# Substitutions in a minibinder against a Hermetia illucens chitin-binding protein

The target was the chitin-binding type-2 domain-containing protein from Hermetia illucens.

Target sequence: MAGSKGLLAFAFTLLLSNGIKAYKFEEPKCETAEEHYIMYPASDPRSFYVCLPDGNPRLVECDAGHVFVNDEQVYGCAPFSLWPCNKNVVPIDCSGADRDTLVRAQDPHNYWICAAPNGTPTELPCPDGKGFVKNSTHMGCISWDGWSC

Starting binder sequence: KRERLKRLKKRLKVPEKKKKRVLRRYRKAKSMSSPQSIILEAAAENVALAIAAIIELYLKGELKEEKLYAFLALLYKRFKKDPAFQELKKAIEE

Predicted complex (target, then binder):
């Protein structure tokens, strides 16, 4: 019997796929009145978009040492210390656990490295257009489009 | 747009001493803290005060145009119905 039930399996598969793609809202369309005068995150967390009534998004860079935050307590450019993505970022320990690895800096574009075992820590930038990631599957600089905290 | 903002600044009639304090704190915050929090604190006291400070920064070249729009969006969230905000919005848009 050709399956009248194939539709349910197809729909279930599509729902699982959509969750991954839904989190890329770097550039708003700015086409509706409800978007006007709203700040939207850009892929680089040190910037954000503002939707203007003329229908054009405007990319705005935060001041140095700031990232865009949109939560219940903070809305707009905030210092790195108030960014939830920095909750677990701690100073690199070159005399201990971090001497042989790279460590995420509070600036998402940067990372720390020990010049030598037990050496002086050095903060280095990723290449332009990239931020530093360290998780179970990645350690290194990655394009902002793939960056996550 | 500059001329409309100049006229709005004159119409706002905010206490000059308070405006100078906001500007002084804003300029200091750019080197040490969050300048947007200074503007929000001023707006919580008197929205016209925050607006007058923003306009002066823009007219003096201390605030780029895109930052002017960012402050508009920042104030919109909490103060969109305030008469001073509506005047700023009108001056920028028209």

Every structure and binding effect described here was computed, not measured.

## Round 1: M32L, S33F, E93D

The starting binder could not be placed reliably, so Met32 and Ser33 in helix 3 and Glu93 in helix 6 had no assignable contacts. Together, the substitutions were expected to enhance affinity greatly, and the variant became the running best. Leu32 met target Phe48 and Cys77, with a backbone hydrogen bond to Asp63. Phe33 lay against target His66, Cys77, Ala78 and Pro79, while Asp93 hydrogen-bonded to target Tyr37. The added hydrophobic packing may have anchored the binder.

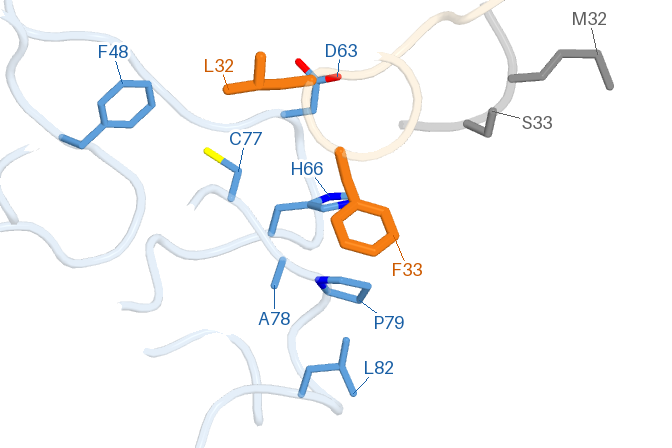
S33F and M32L near target Phe48, Cys77 and Pro79, with old side chains gray, new ones orange and target residues blue. Dashes in these pictures mark polar contacts in a single prediction; a bond that most other predictions lack is treated as absent in the text.

## Round 2: F33M, K89R

Binder Phe33 covered the patch around target Pro79, and Lys89 in helix 6 touched target Tyr37. Replacing both was expected to reduce affinity sharply. No dependable placement remained, perhaps because flexible methionine fitted less well than a flat ring, though K89R could also have been responsible.

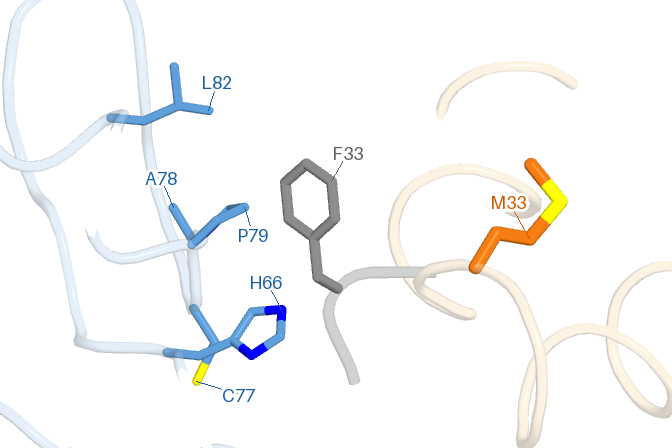
F33M overlaid on the earlier pose, near target His66 and Pro79.

## Round 3: A44E, L74I

Binder Ala44 in helix 3 had no lasting contact, while Leu74 in helix 5 grazed target Met39 and Tyr75. The pair was expected to enhance affinity and entered the running best. Ile74 settled against target Met39, suggesting that its branching fitted better. Glu44 found no steady partner but may have helped indirectly.

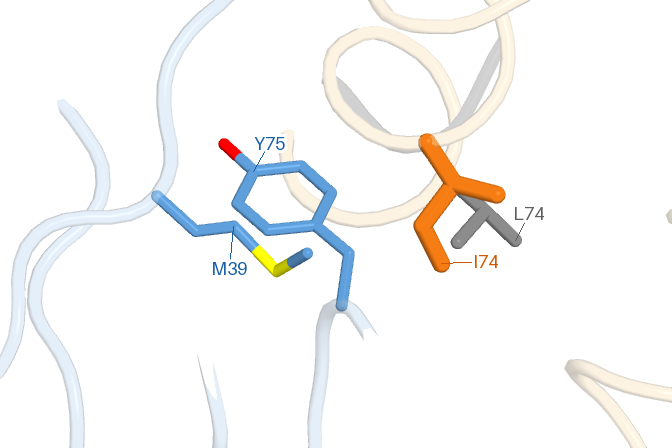
L74I beside target Met39 and Tyr75.

## Round 4: K30H, A73I, K89W

The binder's loop residue Lys30 brushed target Asp63, Ala73 in helix 5 sat against target Tyr37, Ile38 and Met39, and Lys89 touched that same tyrosine. A large reduction in affinity was expected. Ile73 kept alanine's partners and Trp89 hydrogen-bonded to target Tyr37, but the binder shifted: Glu65 left target Pro53, and Tyr69 left target His36 and Val50. Extra bulk may have displaced helix 5.

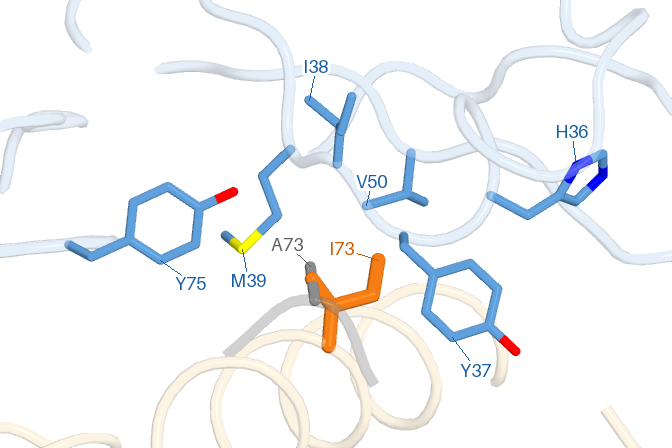
A73I against target Tyr37, Ile38 and Met39.

## Round 5: I74E, Y76K

In binder helix 5, Ile74 touched target Met39, while Tyr76 hydrogen-bonded to target Glu34 and leaned on Tyr37. These charged replacements were expected to reduce affinity greatly. Glu74 stayed against the methionine, probably a poor neighbor for a charge. Lys76 hydrogen-bonded to the target backbone at Glu34 and His36, and the binder shifted, shedding Glu65 and Tyr69 contacts.

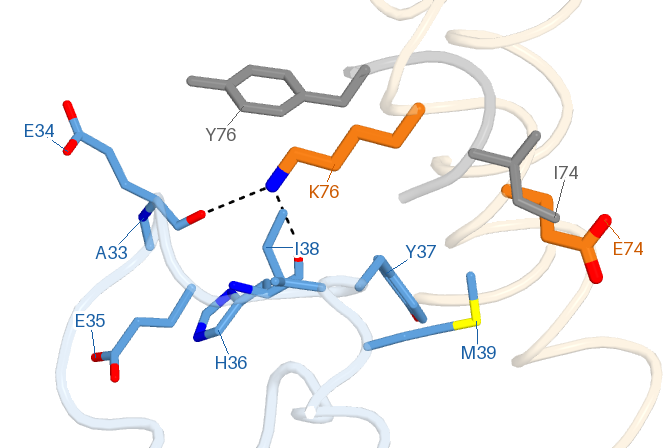
Y76K and I74E near target Glu34, Tyr37 and Met39.

## Round 6: L32Y, A73P, D93R

In the running best, Leu32 now lacked a steady partner, while Ala73 and Asp93 both engaged target Tyr37. Expected affinity fell steeply with these substitutions. Pro73 retained alanine's neighbors, but proline may have distorted the helix. Arg93 traded the hydrogen bond for contact with target His36, and binder Glu65 and Tyr69 again lost contacts.

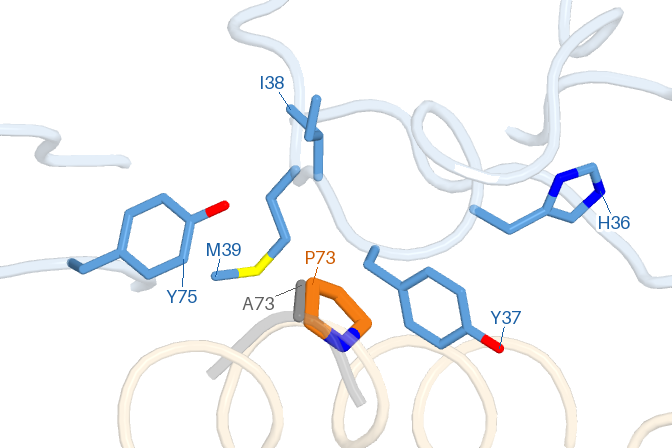
A73P beside target Tyr37, Ile38 and Met39.

## Round 7: Y76L, D93E

Binder Tyr76 and Asp93 hydrogen-bonded to target Glu34 and Tyr37, respectively. Changing them was expected to reduce affinity severely, and the binder's position became uncertain. Leucine lacks tyrosine's hydroxyl and glutamate reaches farther than aspartate, so either bond could have suffered.

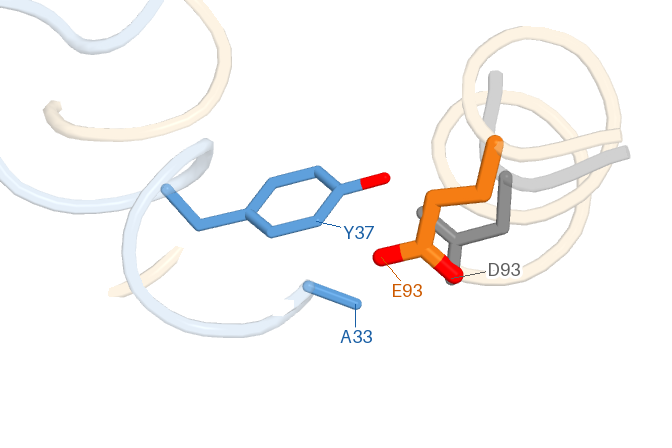
D93E overlaid on the earlier pose, near target Ala33 and Tyr37.

## Round 8: L32F, Y69L, K89I

Tyr69 in binder helix 5 spanned target His36, Val50, Leu52 and Pro53. Binder Leu32 had no stable contact, and Lys89 met target Tyr37. The combination was expected to reduce affinity greatly. Leu69 reached target Val50, Leu52 and Arg58, while binder Ala73 lost target Tyr37 and Ile38. A broad aromatic ring may have seated the helix better.

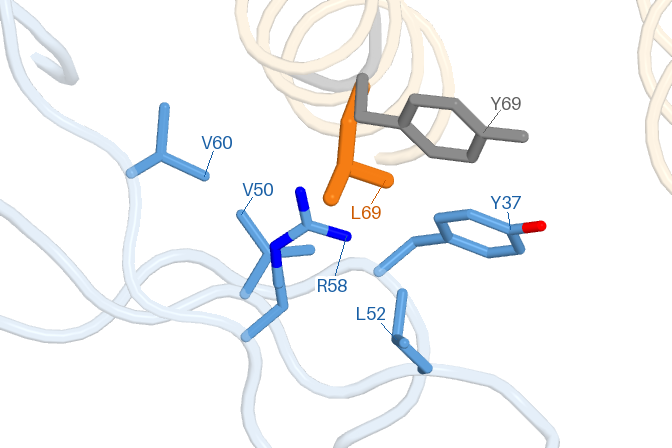
Y69L near target Val50, Leu52 and Arg58.

## Round 9: K30R, E66H, A73F

Glu66 in binder helix 5 formed a salt bridge with target Arg58, Lys30 skimmed target Asp63, and Ala73 nestled against target Tyr37 through Met39. Much lower affinity was expected, and no trustworthy arrangement emerged. Losing the charge pair and crowding binder position 73 were both plausible causes.

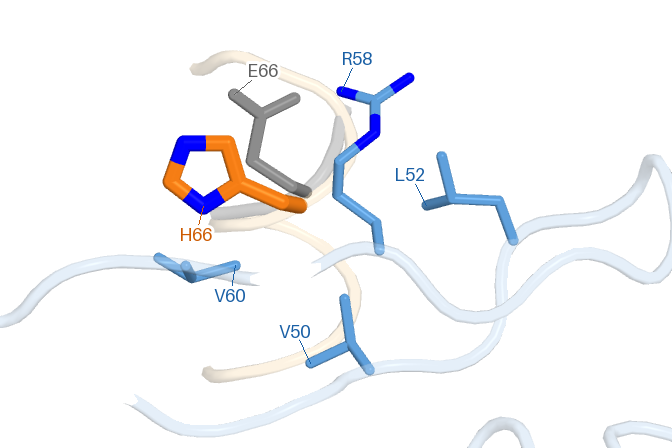
E66H overlaid on the earlier pose, near target Arg58 and Val60.

## Round 10: L32Q, K77E

Binder Leu32 lacked a regular partner, whereas Lys77 in helix 5 hydrogen-bonded to target Asn70 and lay along target Tyr75. The pair was expected to reduce affinity sharply. The complex was left unresolved, possibly because glutamate offered neither lysine's reach nor its hydrogen-bond donor.

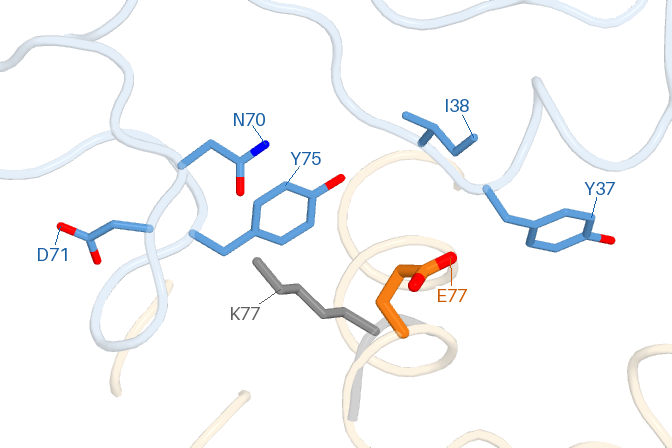
K77E overlaid on the earlier pose, near target Asn70 and Tyr75.

## Round 11: A73K, K89N

Binder Ala73 and Lys89 both rested on target Tyr37. Their replacement brought a large expected loss of affinity, with no reliable placement. A long, charged lysine probably fitted poorly in alanine's largely hydrophobic site, although K89N was not tested separately.

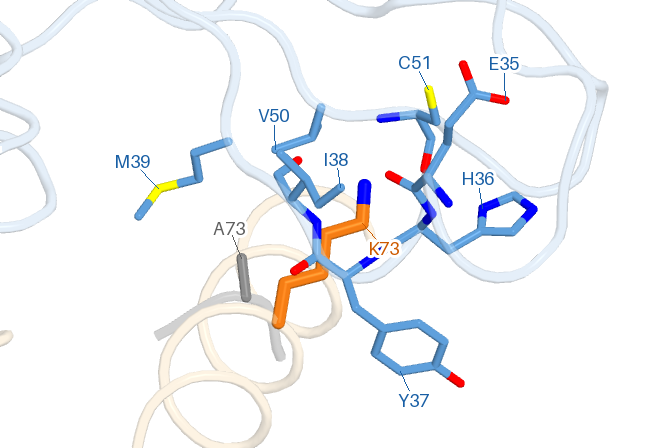
A73K overlaid on the earlier pose, near target Tyr37 and Met39.

## Round 12: K30E, L32F

Binder Lys30 only brushed target Asp63, and Leu32 made no persistent contact. These substitutions were expected to leave affinity about unchanged, so the running best stood. Neither new residue engaged the target steadily, which may explain the tolerance and suggests that L32F was not the main problem in round 8.

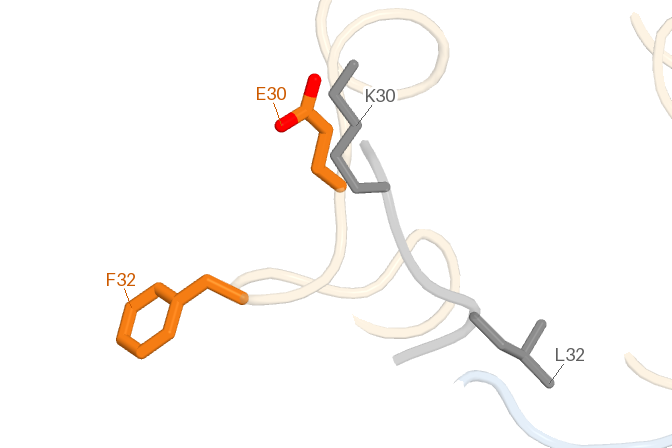
L32F and K30E, with the old binder overlaid on the new pose.

## Round 13: A70L, Y76A

In binder helix 5, Ala70 touched target Phe48, and Tyr76 engaged target Glu34 and Tyr37. The changes were expected to reduce affinity greatly, and the binder could not be positioned with confidence. Leucine may have crowded one site while alanine left the other underfilled.

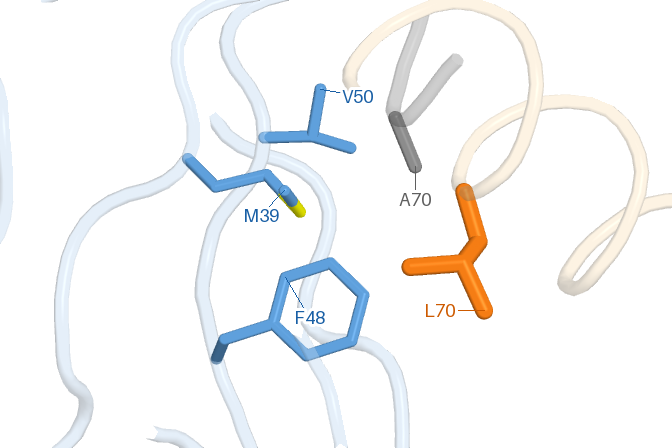
A70L near target Met39, Phe48 and Val50.

## Round 14: Y76R, K77R

Binder Tyr76 and Lys77 hydrogen-bonded to target Glu34 and Asn70, respectively. With arginine at both, expected affinity dropped steeply. Arg77 preserved lysine's contacts, but Arg76 left target Glu34 for the His36 backbone. The binder shifted and lost target Pro53, so Y76R seemed the likelier cause.

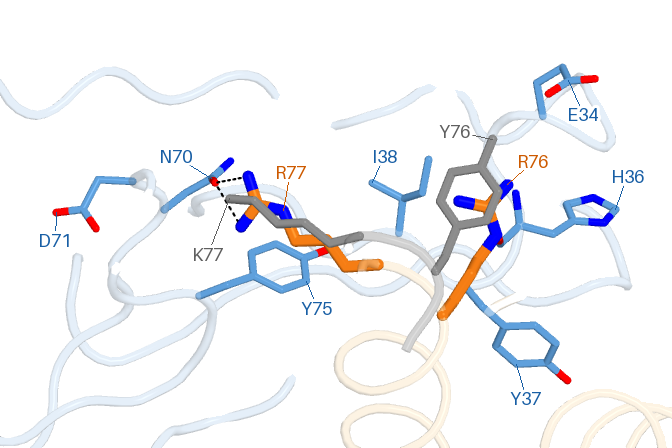
Y76R and K77R near target Glu34, His36 and Asn70.

## Round 15: A73T, Y76M

Binder Ala73 and Tyr76 both bordered target Tyr37. This pair was expected to reduce affinity severely and gave no credible binding arrangement. Even threonine may have been too large at position 73, and methionine lacked tyrosine's ring and hydroxyl.

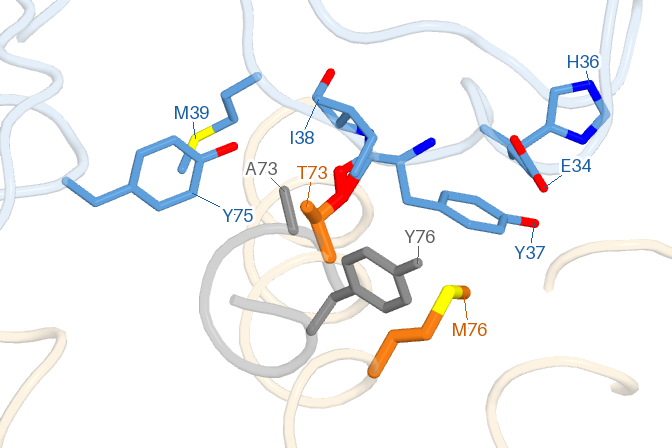
A73T and Y76M near target Glu34, Tyr37 and Met39.

## Round 16: L32N, F33I, K89Y

In the running best, Leu32 had no firm contact, Phe33 rested on target Pro79, and Lys89 on target Tyr37. A large reduction in affinity was expected. Asn32 merely grazed target Pro79, and Ile33 target His66. Tyr89 gained a hydrogen bond to target Tyr37, apparently too little to offset the missing ring and the contacts lost by binder Glu65, Tyr69 and Ala73.

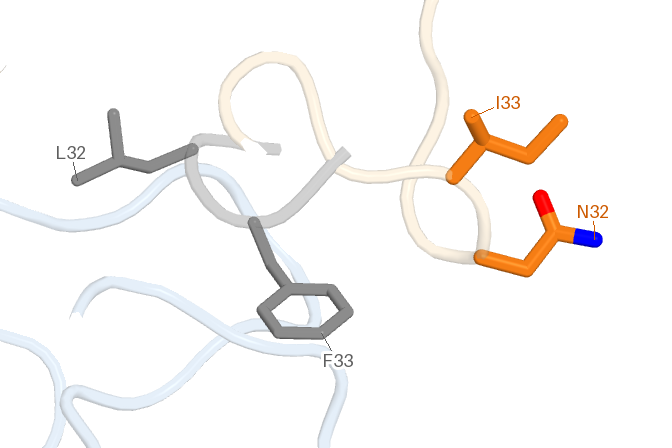
F33I and L32N, with the old binder overlaid on the new pose.

## Round 17: S31T, K67I

The binder's loop residue Ser31 had no consistent partner, and Lys67 in helix 5 lay against target Val60. These substitutions were expected to enhance affinity, and both were kept. Thr31 met target Asp63 and His66, perhaps helped by its extra methyl group, while Ile67 only skimmed Val60. Helix 5 seemed better seated, as binder Glu65, Ala70 and Ala73 gained target Leu52, Met39 and Tyr75, respectively.

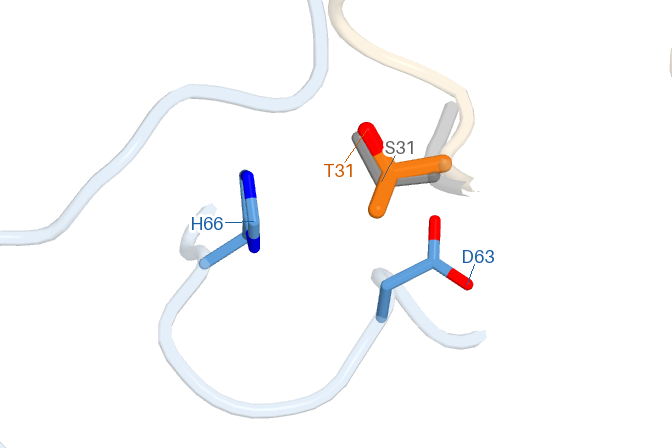
S31T beside target Asp63 and His66.

## What the predictions favored

The best design overall carried S31T, M32L, S33F, A44E, K67I, L74I and E93D. Its interface was confidently modelled, and its expected affinity was far above the starting binder's.

Final binder sequence: KRERLKRLKKRLKVPEKKKKRVLRRYRKAKTLFSPQSIILEAAEENVALAIAAIIELYLKGELKEEILYAFLAILYKRFKKDPAFQELKKAIDE

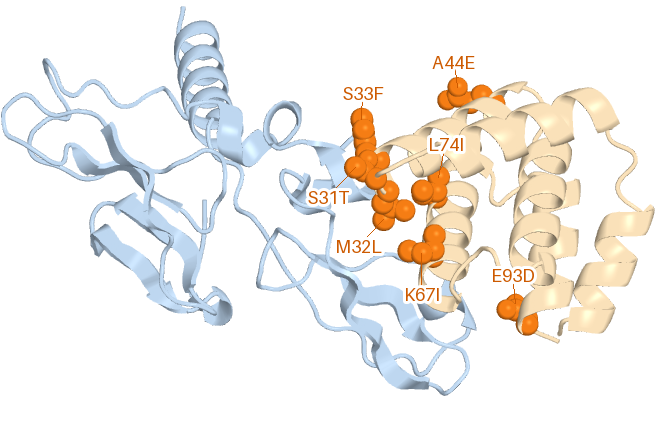
The final complex, with the target pale blue, the binder pale orange and substituted side chains as orange spheres.

The predictions favored a close-fitting helix 5, with small Ala70 and Ala73 and branched Ile74 around target Met39, flanked by aromatic Tyr69 and Tyr76. Polar pairings framed this core: binder Glu66 with target Arg58, Tyr76 with target Glu34, and Lys77 with target Asn70. Target Tyr37 was surrounded by binder Leu72, Ala73, Tyr76, Phe85, Lys89, Ile92 and the hydrogen-bonding Asp93. At a second patch, binder Thr31, hydrophobic Leu32, aromatic Phe33 and Gln36 covered the target surface around His66, Cys77 and Pro79.

The predictions disfavored variants that enlarged binder Ala70 or Ala73, removed the rings at 33, 69 or 76, put acids at 74 or 77, or replaced Glu66, Lys89 or Asp93, though none of these changes was tested alone. New polar contacts were no guarantee either: a salt bridge from binder Lys67 to target Asp63 appeared repeatedly in variants with much lower predicted affinity, as Glu65 and Tyr69 lost their packing.